The residue that stands out on this face of the target is an arginine, a positive charge that the starting antibody met with acidic side chains. The target was a PilZ domain-containing protein from Methylophaga; PilZ domains are best known as bacterial sensors of cyclic di-GMP. Every structure and every binding outcome described here was computed, and none was measured.

Target sequence: MSQDYEEKRSFTRMRVETTVRFSVNRNSDITYEGLSRDLSATGLLMQADYAPPLGAELHLEMHTDNERLPPFVADGEVLRVEADPAESGKYLISVALNSTQ

Starting antibody, heavy-chain and light-chain variable domains: VH: EVQLQESGPSLVKPSQTLSLTCSVTGDIKNLHFLSWIRKFPGNKLEYMGYILNDGDAFYHPSLKSRISITRDTSKNQYYLQLNSVTTEDTATYYCARLNSPYWGQGTSVTVSS VL: DIVLTQSPATLSVTPGDSVSLSCRASQSDDIPVHWYQQKSHESPRLLIKYVSTLVSGIPSRFSGSGSGTDFTLSINSVETEDFGMYFCQQSTYNTITFGGGTKLEIK

Here is the predicted structure of the unmutated complex.
């Protein structure tokens, strides 16, 4: 069974933010960190102290608390970025996750 | 890949609404944005706005009061409306996939009485 | 908004010359600049994305470079098919803009 399908199809929403490591525009020499706020098979909302460009290509890795699962790995595009009203210096980033089909 | 094609009238009178259609075919599963761009006489490009898959649209501030970008997911079509046109809206109009090589061929629109 | 200033406005060259086209951004913030070519009666054609990444199918005589506010499209040994308009384009987290263009024409 593909390990990616379980993470793409459904994620446990445990109310604990999960670390997202991502690179932008295929520049793998620089890795940014964010915290997931909402994750589904088609989209990710995350918070970070870096604001990627609109339409930027992201490569993302997330590790769940379930150590038996491999990290969730996905590619996506930045749809919107907004300053987080609750935390100065942070941004809320909406990402569309690409389908692999 | 993705193919884009613009269609609509080539002539619109001042004060009327310009309405254009972008028809999309091919591999659309990762088409997250659809953009409208226009090229004026004199070779100047203006990014007009874009629409996301969830239907939210974002517009260049200079057009915000007159522009509407919408879509029909059942037809894979995207629409541009520009209200209250003047001769300064004469341009070639393109639809395009954001940050990609996929552009329509463009449709030339003249605003003239 | 980020303003992109392209220079020169017109560049006249002979086929075989090597040239550089300039795009200057009004703000520096790691801006991902893209380059397009547009020939008469054609749609814009993406040449370079993210400053320096050559798009598949684009001839290797095209290259991009730059950092900060200064970005360059280089054409090594211009061919007759290269004449036309060249535009830079940027996306920040909240804006998308084009430069004013450089016309590459035969001397």
């Amino acid at each position: 069974m593909s390990q990616d399908y379980e993470e793409k199809r459904s994620f446990t929403r445990m109310r604990v933010e999960t670390t997202v490591r991502f690179s932008v525009n295929r520049n793998s020499d620089i890795t940014y960190e964010g915290l997931s706020r909402d994750l589904s098979a088609t989209g990710l909302l995350m918070q970070a102290d870096y604001a990627p460009p609109l339409g930027a290509e992201l490569h993302l890795e997330m590790h769940t608390d379930n150590e038996r699962l491999p990290p969730f790995v996905a590619d996506g595009e930045v749809l919107r970025v907004e300053a987080d009203p609750a935390e100065s210096g942070k941004y809320l980033i909406s990402v569309a996750l690409n389908s692999t089909q | 890949e993705v193919q884009l094609q613009e269609s609509g009238p080539s002539l619109v009178k001042p004060s009327q609404t310009l309405s254009l259609t972008c028809s999309v075919t091919g591999d659309i599963k990762n088409l997250h944005f659809l953009s409208w761009i226009r090229k004026f006489p004199g070779n100047k490009l203006e990014y007009m706005g874009y629409i996301l898959n969830d239907g939210d649209a974002f517009y260049h501030p200079s057009l915000k009061s007159r522009i509407s970008i919408t879509r029909d997911t059942s037809k894979n079509q995207y629409y541009l409306q520009l209200n209250s046109v003047t001769t300064e809206d004469t341009a070639t109009y393109y639809c395009a996939r954001l940050n990609s090589p996929y552009w329509g061929q463009g449709t030339s629109v003249t605003v003239s009485s | 908004d980020i303003v992109l200033t392209q220079s020169p406005a017109t560049l006249s060259v002979t086929p075989g010359d090597s040239v550089s086209l300039s795009c200057r951004a009004s703000q520096s913030d790691d801006i991902p600049v893209h380059w397009y070519q547009q020939k008469s009666h054609e749609s814009p054609r993406l040449l370079i994305k993210y400053v320096s990444t050559l798009v598949s199918g684009i001839p290797s005589r095209f290259s991009g470079s730059g950092s900060g506010t200064d970005f360059t499209l280089s054409i090594n040994s211009v061919e007759t098919e290269d004449f036309g308009m060249y535009f830079c384009q940027q996306s920040t987290y909240n804006t998308i803009t084009f430069g004013g263009g450089t016309k590459l024409e035969i001397k």

Numbering runs sequentially along each chain as shown. The arginine is R80, and in the starting model heavy-chain D54 and D56 both formed salt bridges with it. Nearby, heavy-chain F33 and L52 lay against target L79, a greasy neighbor. On the other side of the site, the light-chain residues P32, Y50, T92 and Y93 met a loop running through target A51, P53 and L54, along with N25 and E57. Each variant below was built on the best design so far, called the baseline.

## Variant 1: heavy-chain H32P

H32 sat in CDR-H1, where it rested against target E77 and A96 and hydrogen-bonded to N98. The substitution put proline there. Probably, H32P left the binder binding the target less tightly, so the baseline stood. The model gave no reliable placement for P32, so its new contacts could not be read. One likely reason is that proline has no polar side-chain group to replace histidine's.

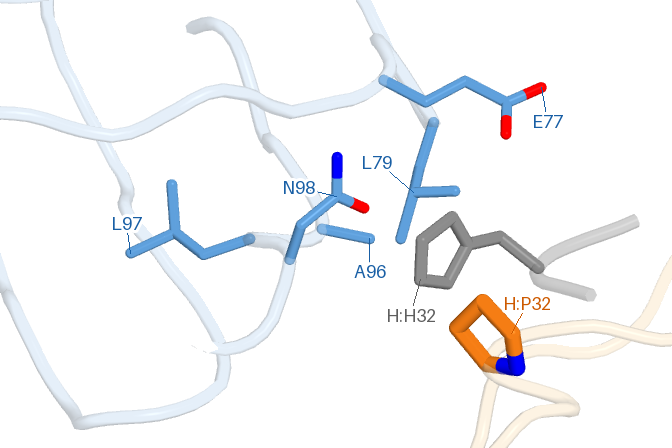
Close-up of heavy-chain H32P near target E77, L79, A96, L97 and N98, with the old side chain in gray, the new one in orange and the target's residues in blue. Dashes in these pictures mark polar contacts in a single prediction; only those that persist from model to model count as bonds in the text.

## Variant 2: light-chain T92R

T92, in CDR-L3, touched the target through a hydrogen bond between its own backbone and that of L54. The substitution brought in a long, charged side chain. Carrying T92R, the binder was probably a stronger one than the baseline, and it became the new baseline. The R92 side chain hydrogen-bonded to the backbone of target A51. Around it, heavy-chain L98 now met L54 and light-chain Y50 met P53, while Y50 left E57 and light-chain Y93 left A51. Arginine's length and polarity probably let it reach a part of the loop that threonine could not.

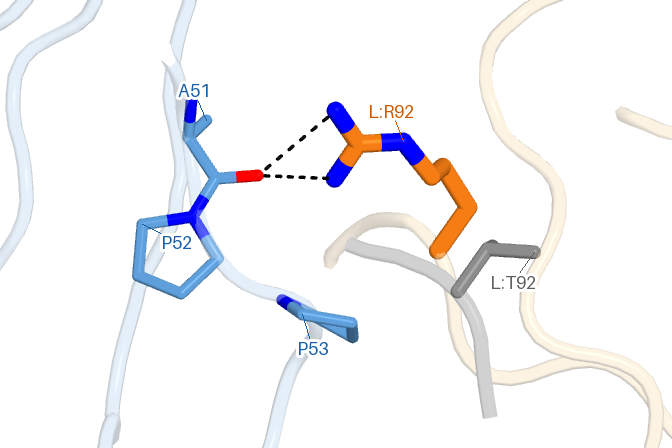
Close-up of light-chain T92R near target A51, P52 and P53.

## Variant 3: heavy-chain Y50F

Y50, in CDR-H2, lay against target L54. Phenylalanine keeps the ring and drops the hydroxyl. In the Y50F variant, the interaction with the target was predicted to be preserved, with no gain to carry forward, so the baseline stayed. F50 still covered L54, though heavy-chain H32 lost its contact with E77. The ring probably did most of the work here, since the hydroxyl had no listed partner.

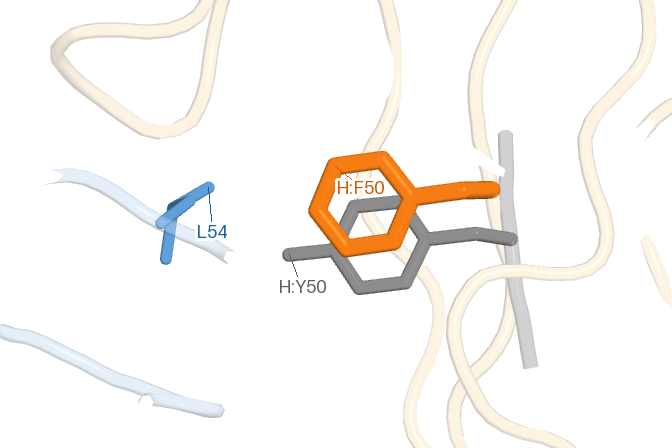
Close-up of heavy-chain Y50F near target L54.

## Variant 4: light-chain S91F

S91, in CDR-L3, formed a backbone-to-backbone hydrogen bond with target L54. The substitution replaced a small side chain with a large aromatic one. Probably, S91F left the binder binding the target far less tightly, and the baseline was kept. F91 pressed against L54, but the backbone hydrogen bond was gone. Light-chain Y50 gained a hydrogen bond to N25, while heavy-chain F33 lost L79 and heavy-chain L98 lost L54. The ring was probably too bulky for this spot.

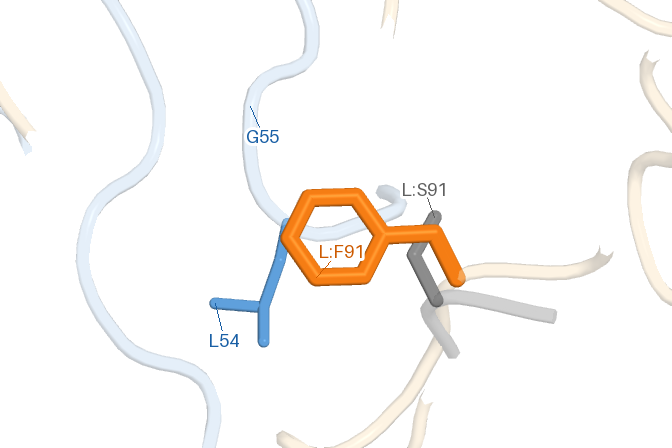
Close-up of light-chain S91F near target L54 and G55.

## Variant 5: heavy-chain D56L

D56, in CDR-H2, held a salt bridge with target R80. Leucine is similar in size but uncharged. Carrying D56L, the binder was probably no different from the baseline, which therefore stayed. L56 made no lasting contact, and the neighboring D54 lost its salt bridge too. Heavy-chain Y50, however, now hydrogen-bonded to R80 and to the backbone of L79, and light-chain Y93 moved from V81 to A51. The tyrosine's polar contacts may have made up for the missing charge pairs.

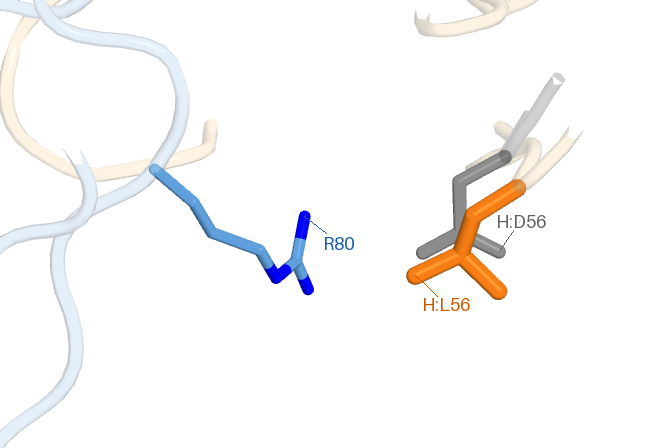
Close-up of heavy-chain D56L near target R80.

## Variant 6: heavy-chain D54V and D56W

This variant replaced both CDR-H2 aspartates, each of which formed a salt bridge with target R80. In the D54V and D56W variant, the interaction with the target was predicted to be greatly weakened, and the baseline remained. Neither new side chain could be placed with confidence, so no contacts can be cited. Removing both negative charges facing an arginine is a plausible cause, but the two substitutions cannot be judged separately.

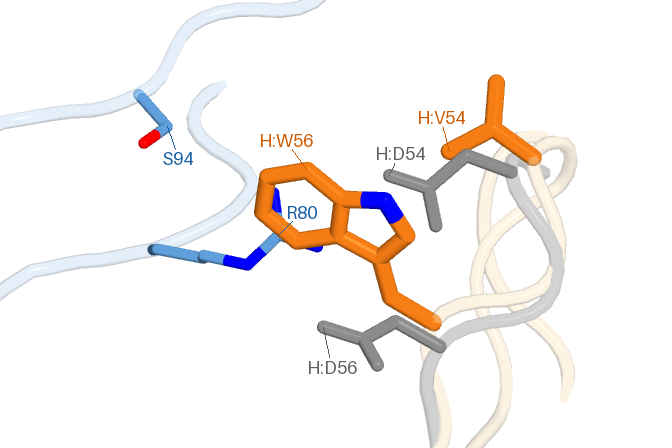
Close-up of heavy-chain D54V and D56W, with the variant laid onto the earlier design's pose, near target R80 and S94.

## Variant 7: heavy-chain N99Q and light-chain Y93D

N99, in CDR-H3, only grazed target L54. Y93, in CDR-L3, lay against V81 and Y91. Probably, N99Q with Y93D left the binder binding the target less tightly, so the baseline held. Q99 still grazed L54, while D93 kept only slight contact with L54 and V81. Swapping a broad ring for a small charged group beside a valine may have hurt, though the pair leaves each share unsettled.

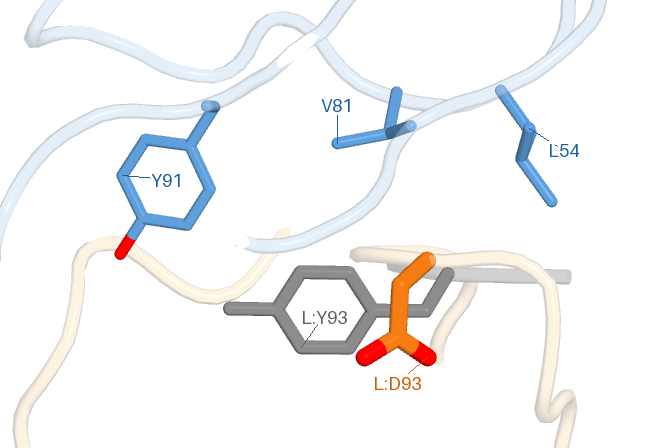
Close-up of light-chain Y93D near target L54, V81 and Y91.

## Variant 8: light-chain Y93I

Here Y93 was changed alone, starting from the same contacts with target V81 and Y91. Isoleucine is greasy but has no ring. Carrying Y93I, the binder was probably a weaker one than the baseline, which was retained. I93 made only glancing contact with L54 and V81. Because isoleucine is hydrophobic, the missing piece was probably tyrosine's large aromatic surface rather than greasiness in general.

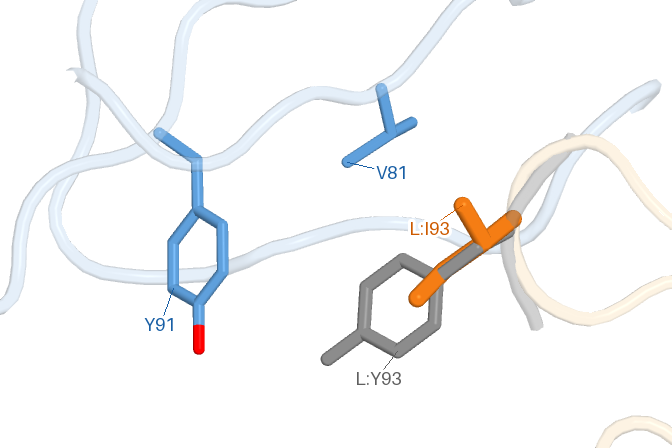
Close-up of light-chain Y93I near target V81 and Y91.

## Variant 9: heavy-chain N99S and light-chain D29N

N99 brushed target L54, and D29, in CDR-L1, brushed Y91. In the N99S and D29N variant, the interaction with the target was predicted to be weakened, leaving the baseline in place. Neither new residue kept a lasting contact. Elsewhere, D54 and D56 lost their salt bridges with R80 and heavy-chain L98 lost L54, while heavy-chain Y50 hydrogen-bonded to R80 and the backbone of L79, and light-chain K49 met N25. A similar exchange around R80 came with no predicted loss in D56L, so the contacts do not fully explain this result.

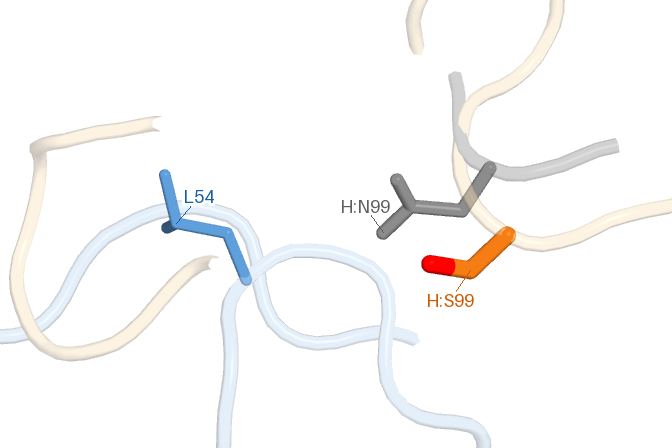
Close-up of heavy-chain N99S near target L54.

## Variant 10: light-chain Y50W

Light-chain Y50, in CDR-L2, lay against target N25 and P53. Tryptophan is a larger aromatic. Probably, Y50W left the binder binding the target more tightly, and it became the new baseline. W50 kept N25 and P53 and also covered G55 and A56. The wider ring system probably buried more of this shallow, mostly small-residue patch.

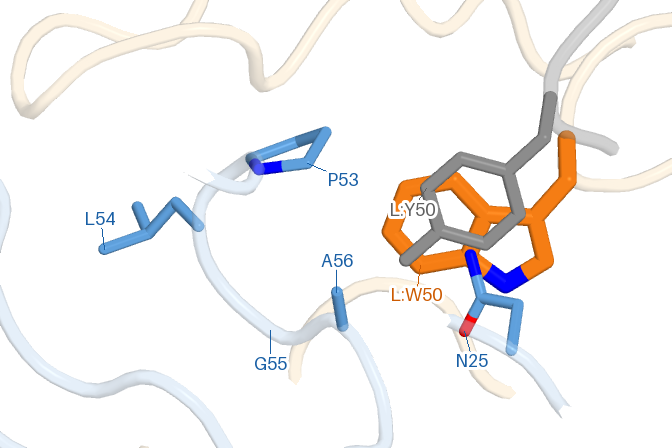
Close-up of light-chain Y50W near target N25, P53, L54, G55 and A56.

## Variant 11: light-chain W50L

W50 now covered target N25, P53, G55 and A56. The substitution replaced it with leucine, which is hydrophobic but smaller and not aromatic. Carrying W50L, the binder was probably a far weaker one than the baseline, which stayed. L50 still met N25 and P53 but lost G55 and A56. Light-chain D30 also lost its hydrogen bond to target Y50, while heavy-chain N30 gained one to the backbone of S99. The lost aromatic surface is the likeliest reason.

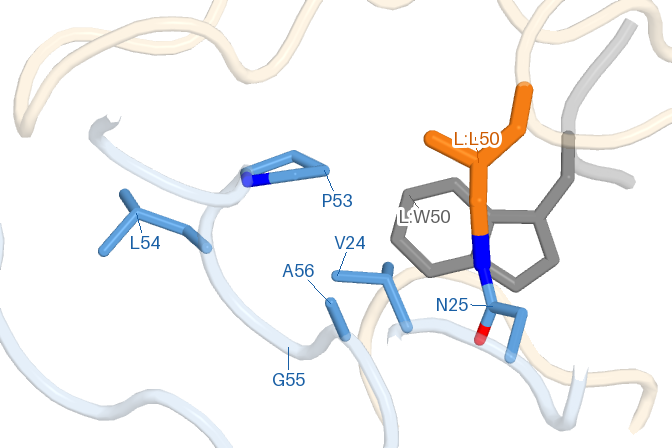
Close-up of light-chain W50L near target V24, N25, P53, L54, G55 and A56.

## Variant 12: heavy-chain N30R and R97N

N30, in CDR-H1, skimmed target E77 and N98, and R97, in CDR-H3, held a salt bridge with E77. In the N30R and R97N variant, the interaction with the target was predicted to be preserved, so the baseline did not change. Neither new residue held a lasting contact. Heavy-chain F33 lost E77 and light-chain I96 lost L54, but the N99 side chain hydrogen-bonded to the backbone of L54. That new polar contact may have offset the lost charge pair.

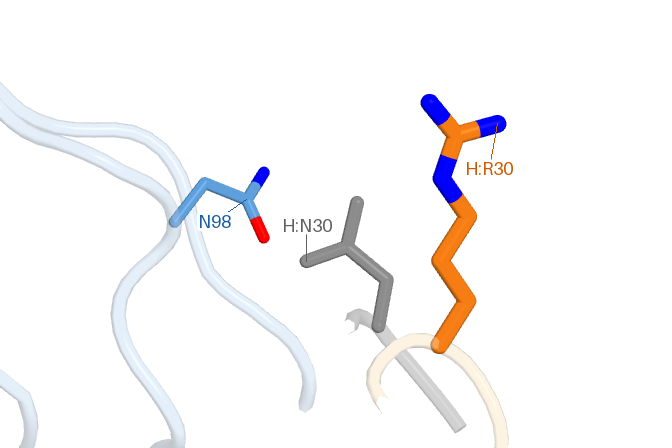
Close-up of heavy-chain N30R near target N98.

## Variant 13: heavy-chain R97N and N99V

R97 again began with its salt bridge to target E77, while N99 grazed L54 and G55. Probably, R97N with N99V left the binder binding the target far less tightly, and the baseline was kept. N97 made no lasting contact, and V99 lay against G55 and E77. Heavy-chain Y50 gained hydrogen bonds to R80 and the backbone of L79, and light-chain Y93 gained A51, but H32, F33 and L52 of the heavy chain lost L79, L54 and R80 respectively. Greasy valine beside an acidic residue is a poor match, though the pair does not isolate its effect.

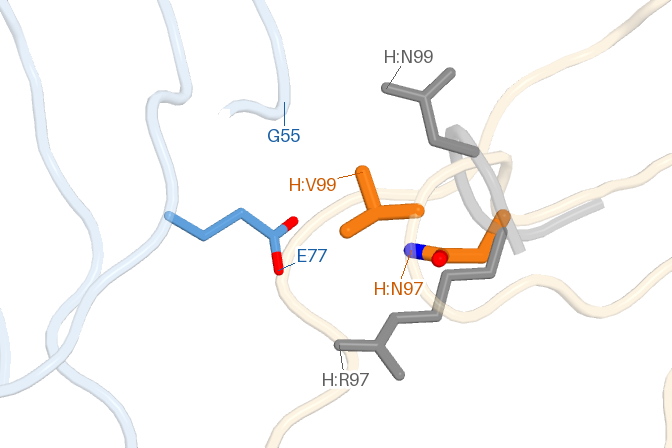
Close-up of heavy-chain R97N and N99V, with the old binder laid onto the new pose, near target G55 and E77.

## Variant 14: light-chain S91T and N94Y

S91 held its backbone-to-backbone hydrogen bond with target L54, and N94 skimmed L54, R80, V81 and E82. Carrying S91T and N94Y, the binder was probably no different from the baseline, which remained. T91 only grazed P53 and L54, but the Y94 side chain hydrogen-bonded to the backbone of V81 and light-chain K49 formed a salt bridge with E57. These polar gains may have balanced the lost hydrogen bond.

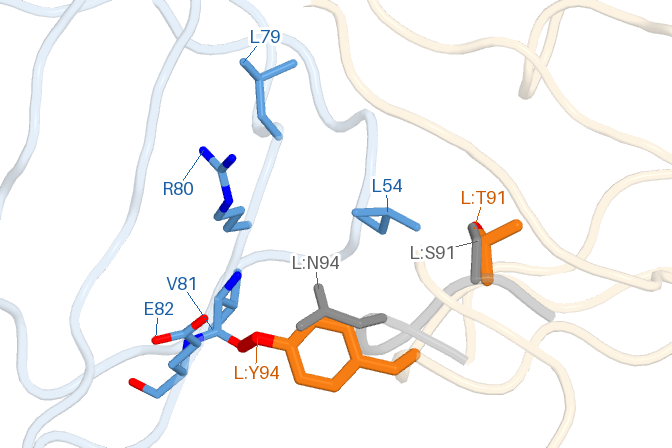
Close-up of light-chain S91T and N94Y near target L54, L79, R80, V81 and E82.

## Variant 15: heavy-chain F33Y

F33, in CDR-H1, lay against target L54, G55, E77 and L79. Tyrosine adds a hydroxyl to the same ring. In the F33Y variant, the interaction with the target was predicted to be preserved, and the baseline stood. Y33 hydrogen-bonded to E77 and stayed against E77 and L79, but left L54 and G55. Heavy-chain N30 and Y50 gained hydrogen bonds, to the backbone of S99 and to R80 and the backbone of L79, while H32, Y50 and L52 lost contacts with L79, L54 and R80. The added polar contacts probably roughly paid for the lost packing.

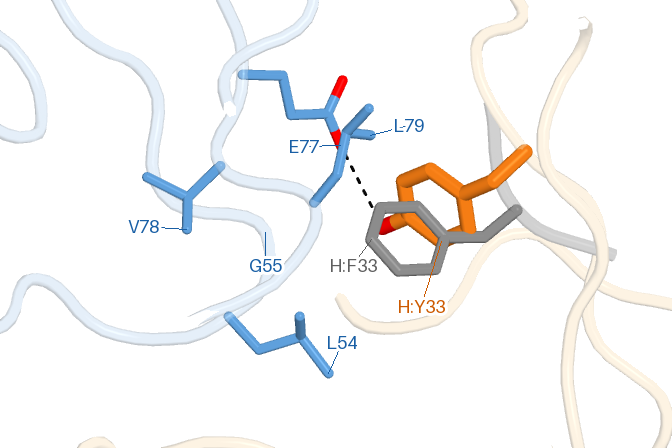
Close-up of heavy-chain F33Y near target L54, G55, E77, V78 and L79.

## Variant 16: heavy-chain H32N and light-chain T95P

H32 rested against target E77, L79 and A96, while T95, in CDR-L3, had no lasting contact. Probably, H32N with T95P left the binder binding the target more tightly, and it became the new baseline. N32 kept only L79, and P95 still touched nothing. Heavy-chain F33 gained V78, and the side chains of light-chain W50 and S91 hydrogen-bonded to N25 and to the backbone of L54. Against that, F33, Y50 and L98 of the heavy chain all left L54. The new polar contacts may explain the gain, but neither substitution can be credited alone.

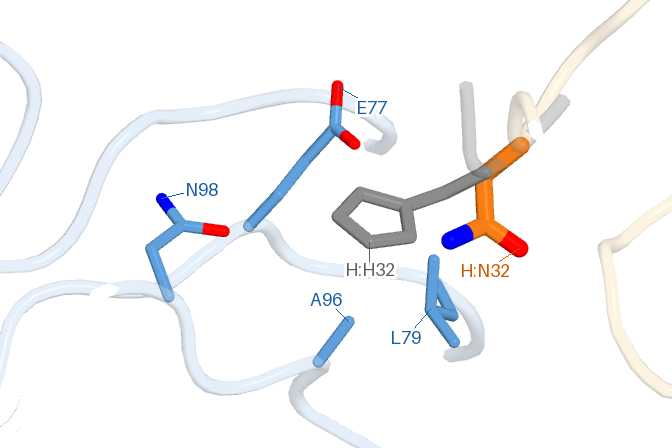
Close-up of heavy-chain H32N near target E77, L79, A96 and N98.

## The final design

The last variant was the overall best, and its predicted binding was far stronger than the starting antibody's. It carried heavy-chain H32N and light-chain Y50W, T92R and T95P.

Final antibody, heavy-chain and light-chain variable domains: VH: EVQLQESGPSLVKPSQTLSLTCSVTGDIKNLNFLSWIRKFPGNKLEYMGYILNDGDAFYHPSLKSRISITRDTSKNQYYLQLNSVTTEDTATYYCARLNSPYWGQGTSVTVSS VL: DIVLTQSPATLSVTPGDSVSLSCRASQSDDIPVHWYQQKSHESPRLLIKWVSTLVSGIPSRFSGSGSGTDFTLSINSVETEDFGMYFCQQSRYNPITFGGGTKLEIK

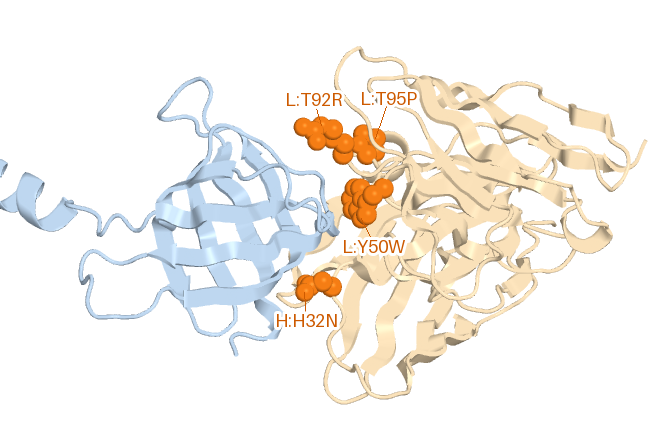
The whole final complex, with the target in pale blue, the binder in pale orange and the side chains that differ from the start shown as orange spheres.

## What this target wants from a binder

The clearest lesson concerned light-chain position 50. The predictions favored a large aromatic, tryptophan above tyrosine, over N25, P53, G55 and A56, and leucine was a poor substitute. At light-chain 92, they favored arginine, whose side chain reached the backbone of A51. Light-chain 93 favored tyrosine against V81 and Y91. Light-chain 91 favored a small residue: phenylalanine was predicted to be very costly, while threonine was tolerated alongside N94Y.

On the heavy chain, R80 favored acidic partners at 54 and 56. Losing D56 alone was tolerated, but replacing both was not. Positions 33 and 50 accepted either phenylalanine or tyrosine, so an aromatic ring seemed to matter more than the hydroxyl. Position 32 disfavored proline and accepted asparagine, at least together with T95P.

Two heavy-chain positions remained less certain. R97 paired with E77, yet its loss was tolerated alongside N30R. Every variant that changed N99 was predicted to be weaker, but always with a second substitution, so keeping asparagine there is a cautious choice rather than a proven need.